User: Two sequences first. The target is the YdhG-like domain-containing protein, a bacterial protein: MMNPKPTSVEEYFSWFPPEIQAKLQQMRETLREALPHAKEVISYSMPAFKTTEVLVYYAAAKKHMGYYPTGSGVSEFKNELSGYVTSKGAIQFPFDQDLPLELISQIAQFRDEEAKLRAELKKKR
The binder is a nanobody, and this is the starting design: EVQLVESGGGVVQPGGSLRLSCVASRIGYRLTIVAWYRQTPGNQRDWLATISTGGTTNYADSVKGRFTVSRDNAKNTVYLQMNSLRPEDTALYYCRDRVQDYWGQGTLVTVSS

Co-folded model of the target and the binder:
Amino acid sequence: MMNPKPTSVEEYFSWFPPEIQAKLQQMRETLREALPHAKEVISYSMPAFKTTEVLVYYAAAKKHMGYYPTGSGVSEFKNELSGYVTSKGAIQFPFDQDLPLELISQIAQFRDEEAKLRAELKKKR
Amino acid sequence: EVQLVESGGGVVQPGGSLRLSCVASRIGYRLTIVAWYRQTPGNQRDWLATISTGGTTNYADSVKGRFTVSRDNAKNTVYLQMNSLRPEDTALYYCRDRVQDYWGQGTLVTVSS
């Protein structure tokens, strides 16, 4: 497994075969559309979307796309995620299936709204 | 305190349609990510559908193709259009704002001949 931190999302994608790059590009495009005001960053050595805090991360594993919307993103969408392998803060989307782009988008948008609320509460204190 | 308020429930024959509405009790509170659930006595609430602020939707397999969630942001209202209703759709229907965890009291839908 690679240990070095990539310098960009594009460098990270380049580490993978074309079919995995296509899945990574689907993730990226879906998340860009869902999170139009978030900045793309590299965090924990993987692509991520950030506003006042990191909202979601994603990374390719051997047989699945890993999606990391934090614990609240997983627990809140437990019912929608019942067909996928999940753990605290992590979701696996197998590469042999289509990515659930609407669900990926909704989880990201939940995290965006949660982060906005948290930021507003801090300002009013 | 914010409470959500469902309306539009009632009695309908199999094959019929109903449209449920979900609003917030407080003027000025904007609904964010809203989901619909239903519950029969003695059972857990079942998730049915979610709509994000920008209109992205997702549905449980049991209602996909029959139910449509939508929103009118100018009226701060979320709707659940239920078509091709079946007796097994009989339940108490709730809306919920998923970000702040506000619920409604529920509206009863009865599908019987």
């Amino acid at each position: 497994m690679m240990n070095p931190k990539p310098t960009s999302v594009e460098e990270y994608f380049s580490w993978f075969p074309p079919e995995i790059q296509a899945k990574l590009q689907q993730m990226r495009e879906t998340l860009r559309e869902a999170l139009p005001h978030a900045k793309e960053v590299i965090s924990y050595s993987m692509p991520a979307f950030k506003t006042t805090e990191v909202l979601v991360y994603y990374a390719a594993a051997k047989k699945h796309m890993g999606y990391y919307p934090t614990g609240s993103g997983v627990s809140e969408f437990k019912n929608e995620l019942s067909g996928y392998v999940t753990s605290k803060g992590a979701i696996q989307f197998p590469f042999d299936q289509d990515l659930p782009l609407e669900l990926i988008s909704q989880i990201a948008q939940f995290r965006d709204e949660e982060a906005k609320l948290r930021a507003e509460l801090k300002k009013k204190r | 305190e914010v409470q959500l308020v469902e309306s539009g429930g009632g009695v309908v024959q199999p094959g019929g349609s109903l449209r449920l509405s979900c609003v917030a009790s407080r003027i000025g509170y904007r609904l964010t990510i809203v989901a619909w659930y239903r519950q029969t006595p003695g059972n857990q609430r079942d998730w049915l559908a979610t709509i994000s602020t920008g209109g992205t939707t997702n549905y449980a397999d049991s209602v996909k193709g029959r139910f449509t969630v939508s929103r009118d942001n100018a009226k701060n209202t979320v709707y659940l259009q239920m078509n091709s209703l079946r007796p097994e759709d009989t339940a108490l229907y709730y809306c919920r704002d998923r970000v702040q965890d506000y619920w409604g009291q529920g509206t009863l839908v009865t599908v019987s001949s």
Where on the target does it sit?

Expert: On a helical surface. One stretch of the target offers Glu76, Phe77, Asn79 and Glu80; another runs from Glu102 to Leu117 and includes Gln106, Gln109, Phe110, Glu113 and Glu114. So the surface is rich in acids, with glutamines and two exposed phenylalanines among them. The binder meets it with all three CDRs and with Trp47 of its framework. Binder residues are numbered sequentially along the chain shown. Everything said here about structures and effects is a model's computed expectation, plausible but not tested by experiment.

User: Round 1. Arg98, in CDR3, bonds through its side chain to the backbone of target Glu76, packs against Glu76 and Phe77, and forms salt bridges with Glu76 and Glu80. Predict the consequence of Arg98 to Lys for target engagement.

Expert: Probably no real change in engagement, so Arg98 stays. The modelled Lys98 keeps the bond to the Glu76 backbone, the packing on Phe77 and the salt bridge with Glu80, but loses the salt bridge with Glu76. Both side chains are positively charged, which probably explains the similar result.

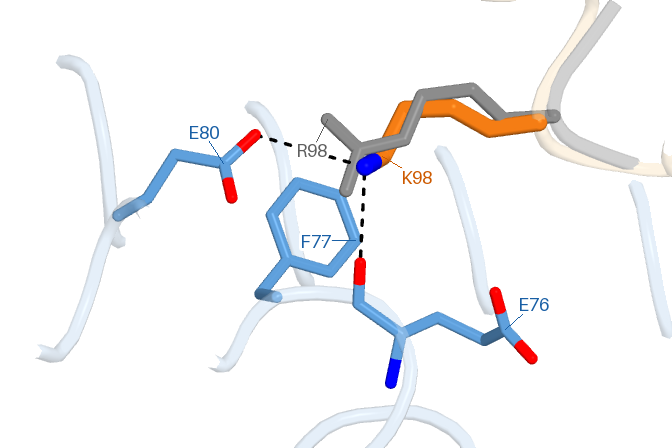
Arg98 to Lys beside target residues Glu76, Phe77 and Glu80, with the old side chain in gray, the new one in orange and the target's residues in blue. Each close-up shows one of several predicted models, with close polar atoms joined by dashes; some don't hold up in repeat predictions, and the text doesn't count them.

User: Round 2. Thr57, in CDR2, lies at the edge of the interface and only grazes target Glu102 and Gln106. Rate Thr57 to Ile: helps, hurts, or neutral?

Expert: Helps, by prediction, and Ile57 joins the current lead. The contacts don't show why: Ile57 grazes the same two residues, and Trp47 even loses its hydrogen bond to target Glu80. The gain is best taken as unexplained.

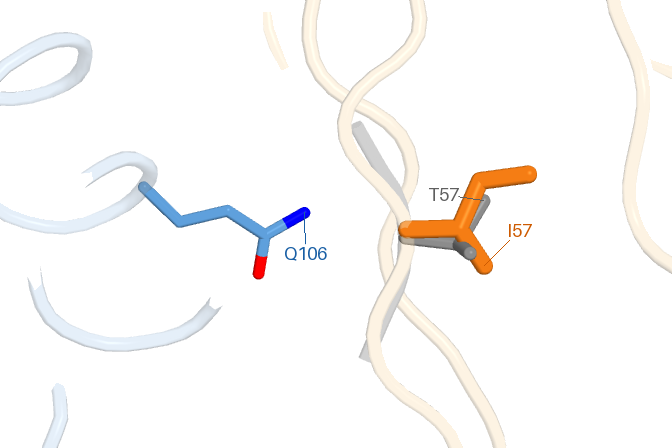
Thr57 to Ile, near target residue Gln106.

User: Round 3. Arg96, also in CDR3, forms a salt bridge with target Glu76. Tell me if Arg96 to Lys compromises binding.

Expert: Yes, binding is predicted to be weaker, and Arg96 stays. Lys96 still forms the salt bridge with Glu76. Around it, Trp47 and Thr50 gain contacts with target Asn79 and Glu80, while Thr32 and Ile33 in CDR1 stop packing on Glu113. Positive charge alone evidently isn't enough here; the lost CDR1 packing may contribute.

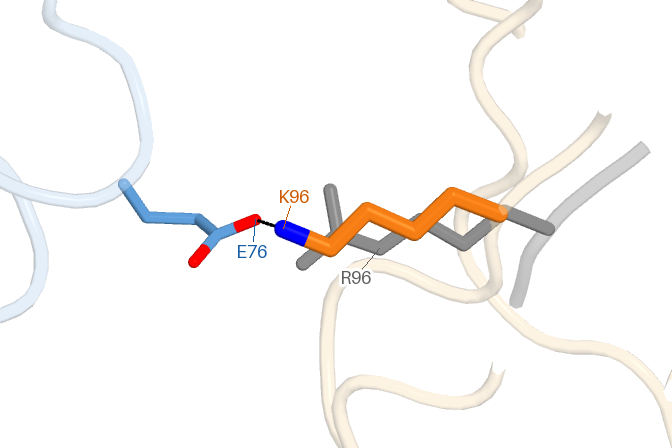
Arg96 to Lys, facing target residue Glu76.

User: Round 4. Ser52, in CDR2, hydrogen-bonds to target Gln109 and packs against it. Predict the consequence of Ser52 to Val for target engagement.

Expert: Probably much weaker engagement, so Ser52 stays. The model can't place this variant reliably on the target, so there are no new contacts to read. A likely reason is that valine's side chain can't hydrogen-bond, which leaves Gln109 without its polar partner.

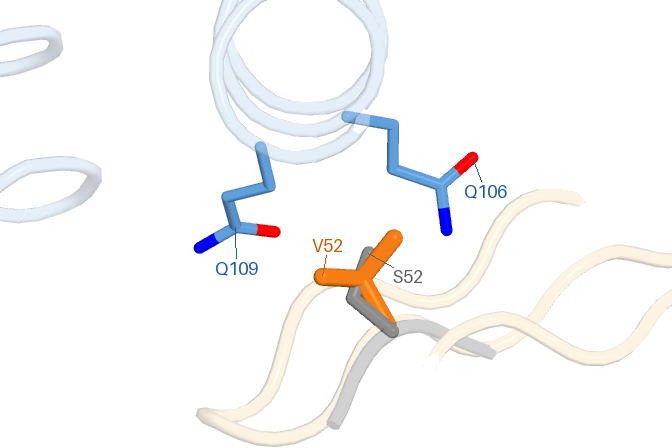
Ser52 to Val, laid onto the earlier design's pose, with target residues Gln106 and Gln109.

User: Round 5. Asp101, in CDR3, has no steady contact with the target. Rate Asp101 to Lys: helps, hurts, or neutral?

Expert: Helps, in the model's estimate, and Lys101 joins Ile57 in the current lead. Lys101 forms a salt bridge with target Glu76. Nearby, Trp47 packs on Asn79, Thr50 bonds to Glu80 and Arg98 packs on Phe110, though Arg98 gives up its salt bridge with Glu76, and Ile33 and Gln100 each lose a contact. The likely reason is charge: a negative side chain near an acidic surface gives way to a positive one.

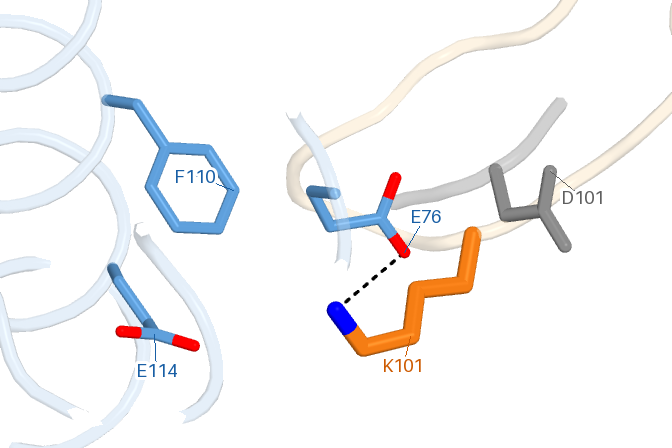
Asp101 to Lys, with target residues Glu76, Phe110 and Glu114.

User: Round 6. Thr50, in CDR2, now hydrogen-bonds to target Glu80 through its side chain and to Gln106 through its backbone, and packs on Gln106. Tell me if Thr50 to Phe compromises binding.

Expert: Yes, badly, according to the prediction, and Thr50 stays. The variant has no dependable modelled position on the target. Phenylalanine is much larger and can't replace the side-chain hydrogen bond to Glu80, so lost polarity, excess bulk or both may be to blame.

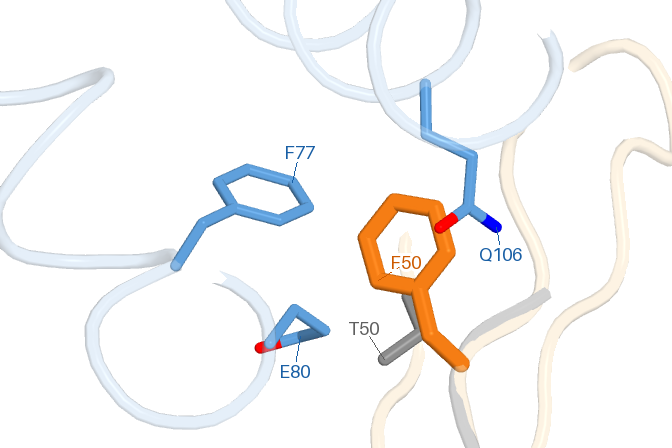
Thr50 to Phe, laid onto the earlier design's pose, with target residues Phe77, Glu80 and Gln106.

User: Round 7. Asn58, at the end of CDR2, hydrogen-bonds to target Gln106. Predict the consequence of Asn58 to Ile for target engagement.

Expert: Probably much weaker engagement, so Asn58 stays. Ile58 packs on Glu80, Leu103 and Gln106, which is more packing than before, but the hydrogen bond is gone. Thr50 also stops packing on Gln106, and Arg98 on Phe110. It seems that greasy contact doesn't make up for lost polar contact among these largely polar neighbors.

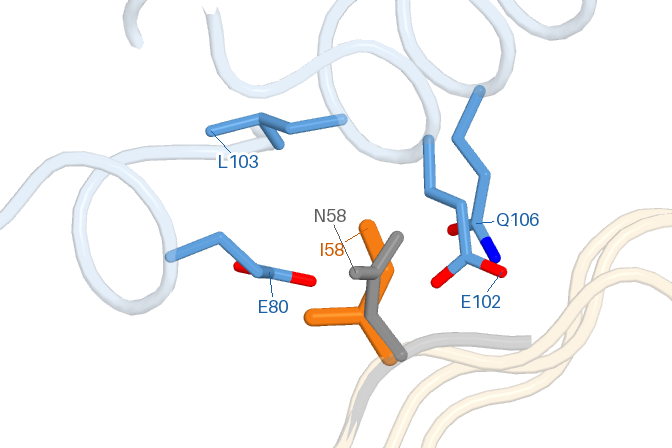
Asn58 to Ile, with target residues Glu80, Glu102, Leu103 and Gln106.

User: Round 8. Thr56, in CDR2, hydrogen-bonds to target Gln106 through its backbone. Rate Thr56 to Ile: helps, hurts, or neutral?

Expert: Neutral, as far as the model can tell, and Thr56 stays. Ile56 keeps the backbone bond and adds packing on Glu102, Ser105 and Gln106, while Ile33 loses its packing on Gln109. Because the bond comes from the backbone, it can survive a change of side chain, which probably helps explain the tolerance.

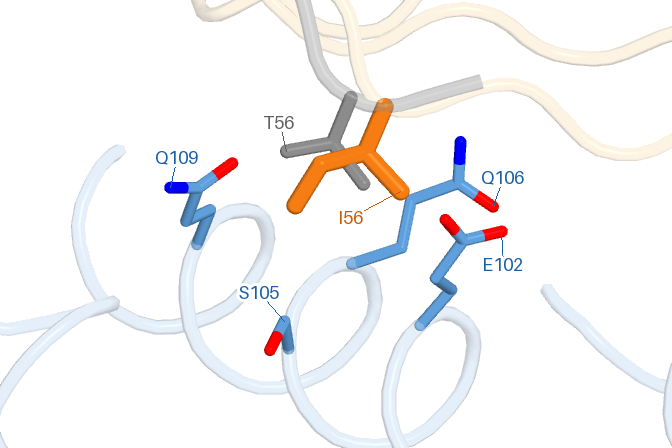
Thr56 to Ile, with target residues Glu102, Ser105, Gln106 and Gln109.

User: Round 9. Back to Thr50, with its bonds to target Glu80 and Gln106 and its packing on Gln106. Tell me if the much milder Thr50 to Ser compromises binding.

Expert: Yes, binding is predicted to be weaker, though the loss is smaller than with phenylalanine. Thr50 stays. Ser50 bonds to Gln106 through its side chain, but the bond to Glu80, the backbone bond and the packing all disappear. Asn58 loses its bond to Gln106 too, despite new contacts from Thr53, Thr56 and Arg98. Serine keeps the hydroxyl but lacks threonine's methyl group, which may be what costs it the packing.

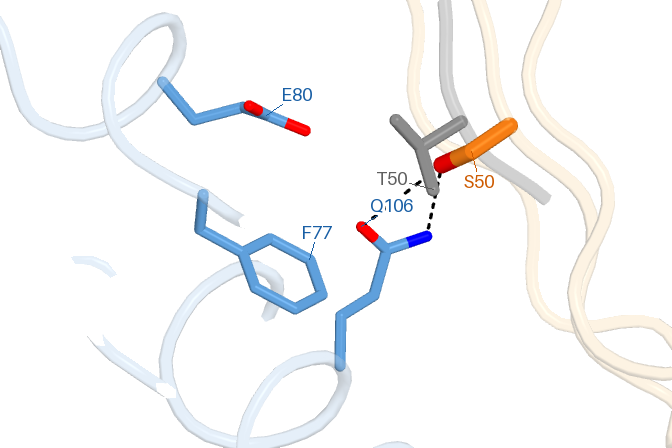
Thr50 to Ser, with target residues Phe77, Glu80 and Gln106.

User: Round 10. Arg98 to Lys again, this time on the current lead with Ile57 and Lys101. Here Arg98 bonds to the backbone of target Glu76, packs on Phe77 and Phe110, and has a salt bridge with Glu80 only. Predict the consequence for target engagement.

Expert: Probably stronger engagement this time, so Lys98 joins the current lead. Lys98 keeps the backbone bond and the Glu80 salt bridge, and adds packing and a salt bridge with Glu76. It gives up Phe110, and Asn58 loses its bond to Gln106. The same replacement was neutral in the starting design, so its value appears to depend on the surrounding residues; the regained Glu76 salt bridge is a plausible contributor.

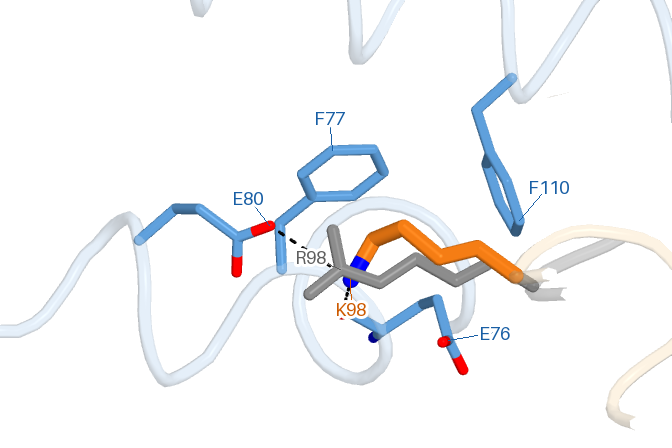
Arg98 to Lys in the later design, with target residues Glu76, Phe77, Glu80 and Phe110.

User: Round 11. Ile33, in CDR1, packs on target Gln109 and Phe110. Rate Ile33 to Val: helps, hurts, or neutral?

Expert: Neutral, by prediction, and Ile33 stays. Val33 still packs on Phe110 but not on Gln109. Ser52 now packs on Gln109 and Asn58 bonds to Gln106, while Lys98 loses its packing and salt bridge with Glu76. Valine is a little smaller but still hydrophobic, which probably suits Phe110 well enough.

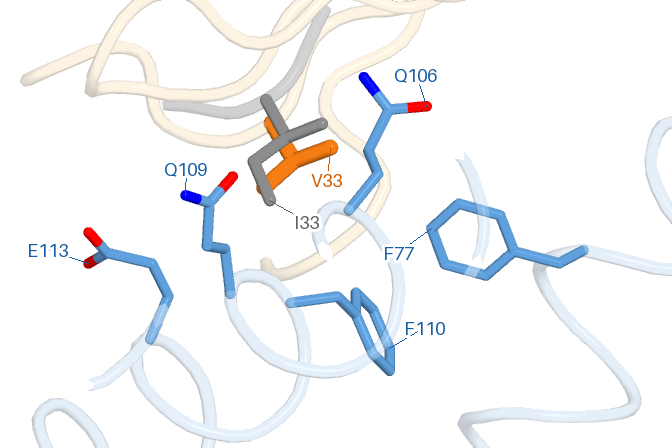
Ile33 to Val, with target residues Phe77, Gln106, Gln109, Phe110 and Glu113.

User: Round 12. Lys98 now bonds to the backbone of target Glu76, packs on Glu76 and Phe77, and has salt bridges with Glu76 and Glu80. Tell me if Lys98 to His compromises binding.

Expert: Yes, severely, in the model's view, and Lys98 stays. His98 keeps the bond to the Glu76 backbone and the packing on Phe77, and hydrogen-bonds to Glu80, but both salt bridges are gone. Histidine is mostly uncharged at neutral pH, so it is probably a poor match for two glutamates.

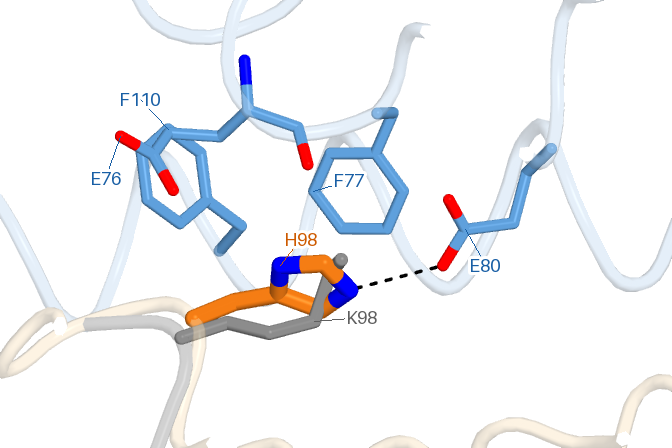
Lys98 to His, with target residues Glu76, Phe77, Glu80 and Phe110.

User: Round 13. Ile33 once more, packed on target Gln109 and Phe110. Predict the consequence of Ile33 to Ser for target engagement.

Expert: Probably weaker engagement, so Ile33 stays. Ser33 makes no lasting contact with the target, and Lys98 loses its salt bridge with Glu76; Ser52 gains packing on Gln109. Serine is small and polar, so it likely can't replace the hydrophobic contact with Phe110 that valine preserved.

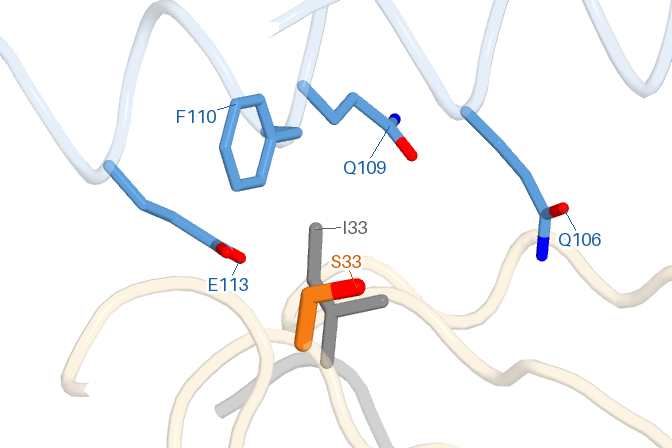
Ile33 to Ser, with target residues Gln106, Gln109, Phe110 and Glu113.

User: Round 14. Lys98 again, with the same bond, packing and two salt bridges. Rate Lys98 to Gln: helps, hurts, or neutral?

Expert: Hurts, and by a wide margin in the prediction. Lys98 stays. The model finds no trustworthy placement for the variant, so its contacts can't be read. Glutamine is polar but uncharged, so it can't form salt bridges with Glu76 and Glu80, which fits the result with histidine.

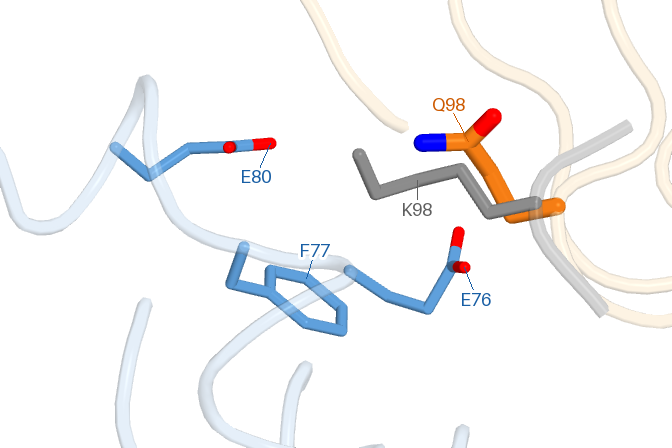
Lys98 to Gln, with target residues Glu76, Phe77 and Glu80.

User: Round 15. Same position, and now a hydrophobic side chain. Tell me if Lys98 to Val compromises binding.

Expert: Yes, the predicted loss is again large, and Lys98 stays. Val98 packs on Glu76 and Phe110, but the bond to the Glu76 backbone and both salt bridges vanish. Ser52 and Asn58 each gain a bond to Gln106, evidently without compensating. Valine has neither charge nor hydrogen-bonding ability in its side chain, a likely handicap beside two acids.

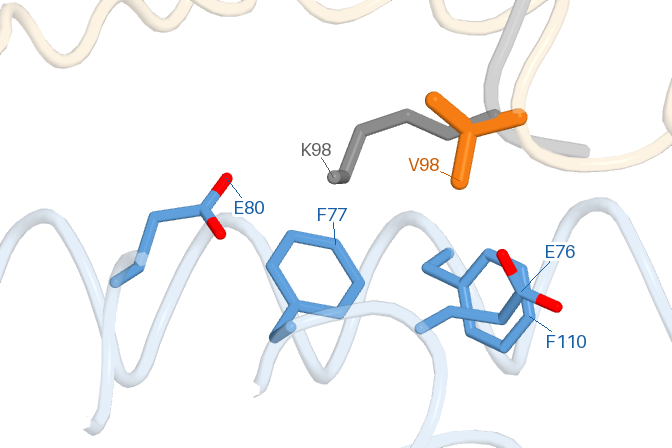
Lys98 to Val, with target residues Glu76, Phe77, Glu80 and Phe110.

User: Round 16. Ser52 hydrogen-bonds to target Gln109. Predict the consequence of Ser52 to Gly for target engagement.

Expert: Probably weaker engagement, though the drop is smaller than with valine. Ser52 stays. Gly52 merely skims Gln106 and Gln109. Thr32, Thr56 and Asn58 gain contacts, while Trp47 loses its bond to Glu80. Glycine has no side chain to bond with Gln109, which is probably part of the cost.

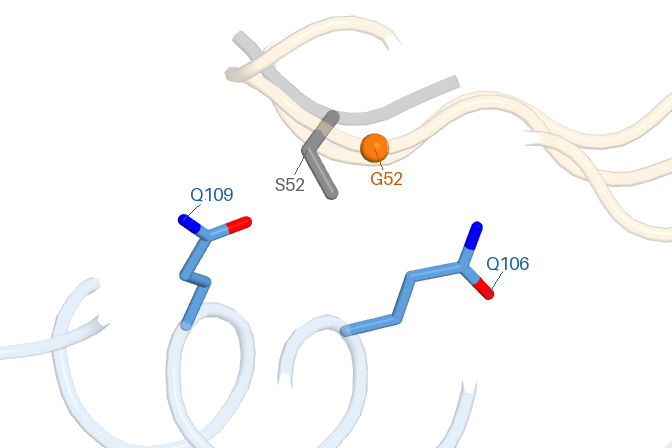
Ser52 to Gly, with target residues Gln106 and Gln109.

User: Which design is best overall, then?

Expert: The lead from round 10, carrying Thr57 to Ile, Asp101 to Lys and Arg98 to Lys. It is predicted to bind far better than the starting design. Its sequence: EVQLVESGGGVVQPGGSLRLSCVASRIGYRLTIVAWYRQTPGNQRDWLATISTGGTINYADSVKGRFTVSRDNAKNTVYLQMNSLRPEDTALYYCRDKVQKYWGQGTLVTVSS

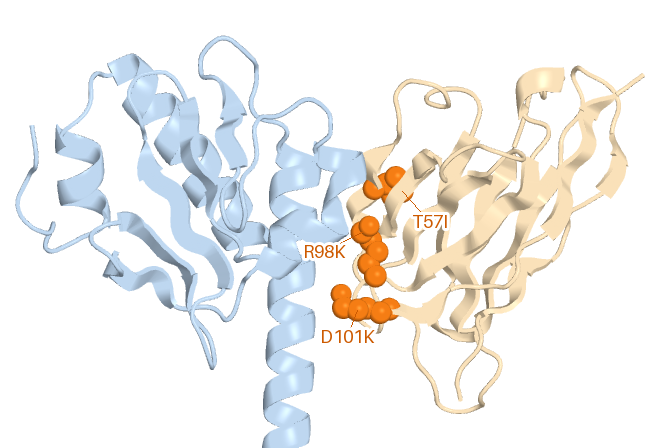
The whole final complex, with the target in pale blue, the binder in pale orange and the side chains that differ from the start as orange spheres.

User: So what does this target want from a binder?

Expert: Above all, the predictions favor positive charge in CDR3 facing Glu76 and Glu80. Position 98 needs a charged side chain: lysine is preferred in the final setting, arginine did equally well in the starting one, and histidine, glutamine and valine all cost heavily. Lysine is favored over aspartate at 101, and arginine over lysine at 96, so the two positive residues aren't always interchangeable.

CDR2 calls for small or polar side chains that suit Gln106, Gln109 and Glu80. Threonine is favored at 50 over both serine and phenylalanine, serine at 52 over glycine and valine, and asparagine at 58 over isoleucine. Position 56 is more forgiving, accepting threonine or isoleucine. Isoleucine at 57 is favored for reasons the contacts don't reveal.

In CDR1, position 33 wants a hydrophobic side chain against Phe110; isoleucine and valine serve about equally, and serine falls short. Trp47 and Val99 also touch the target in the final model, but no replacement tested them.

What to avoid, on these predictions, is an uncharged side chain at 98, aspartate at 101, and hydrophobic replacements at 50, 52 or 58, even where they add packing.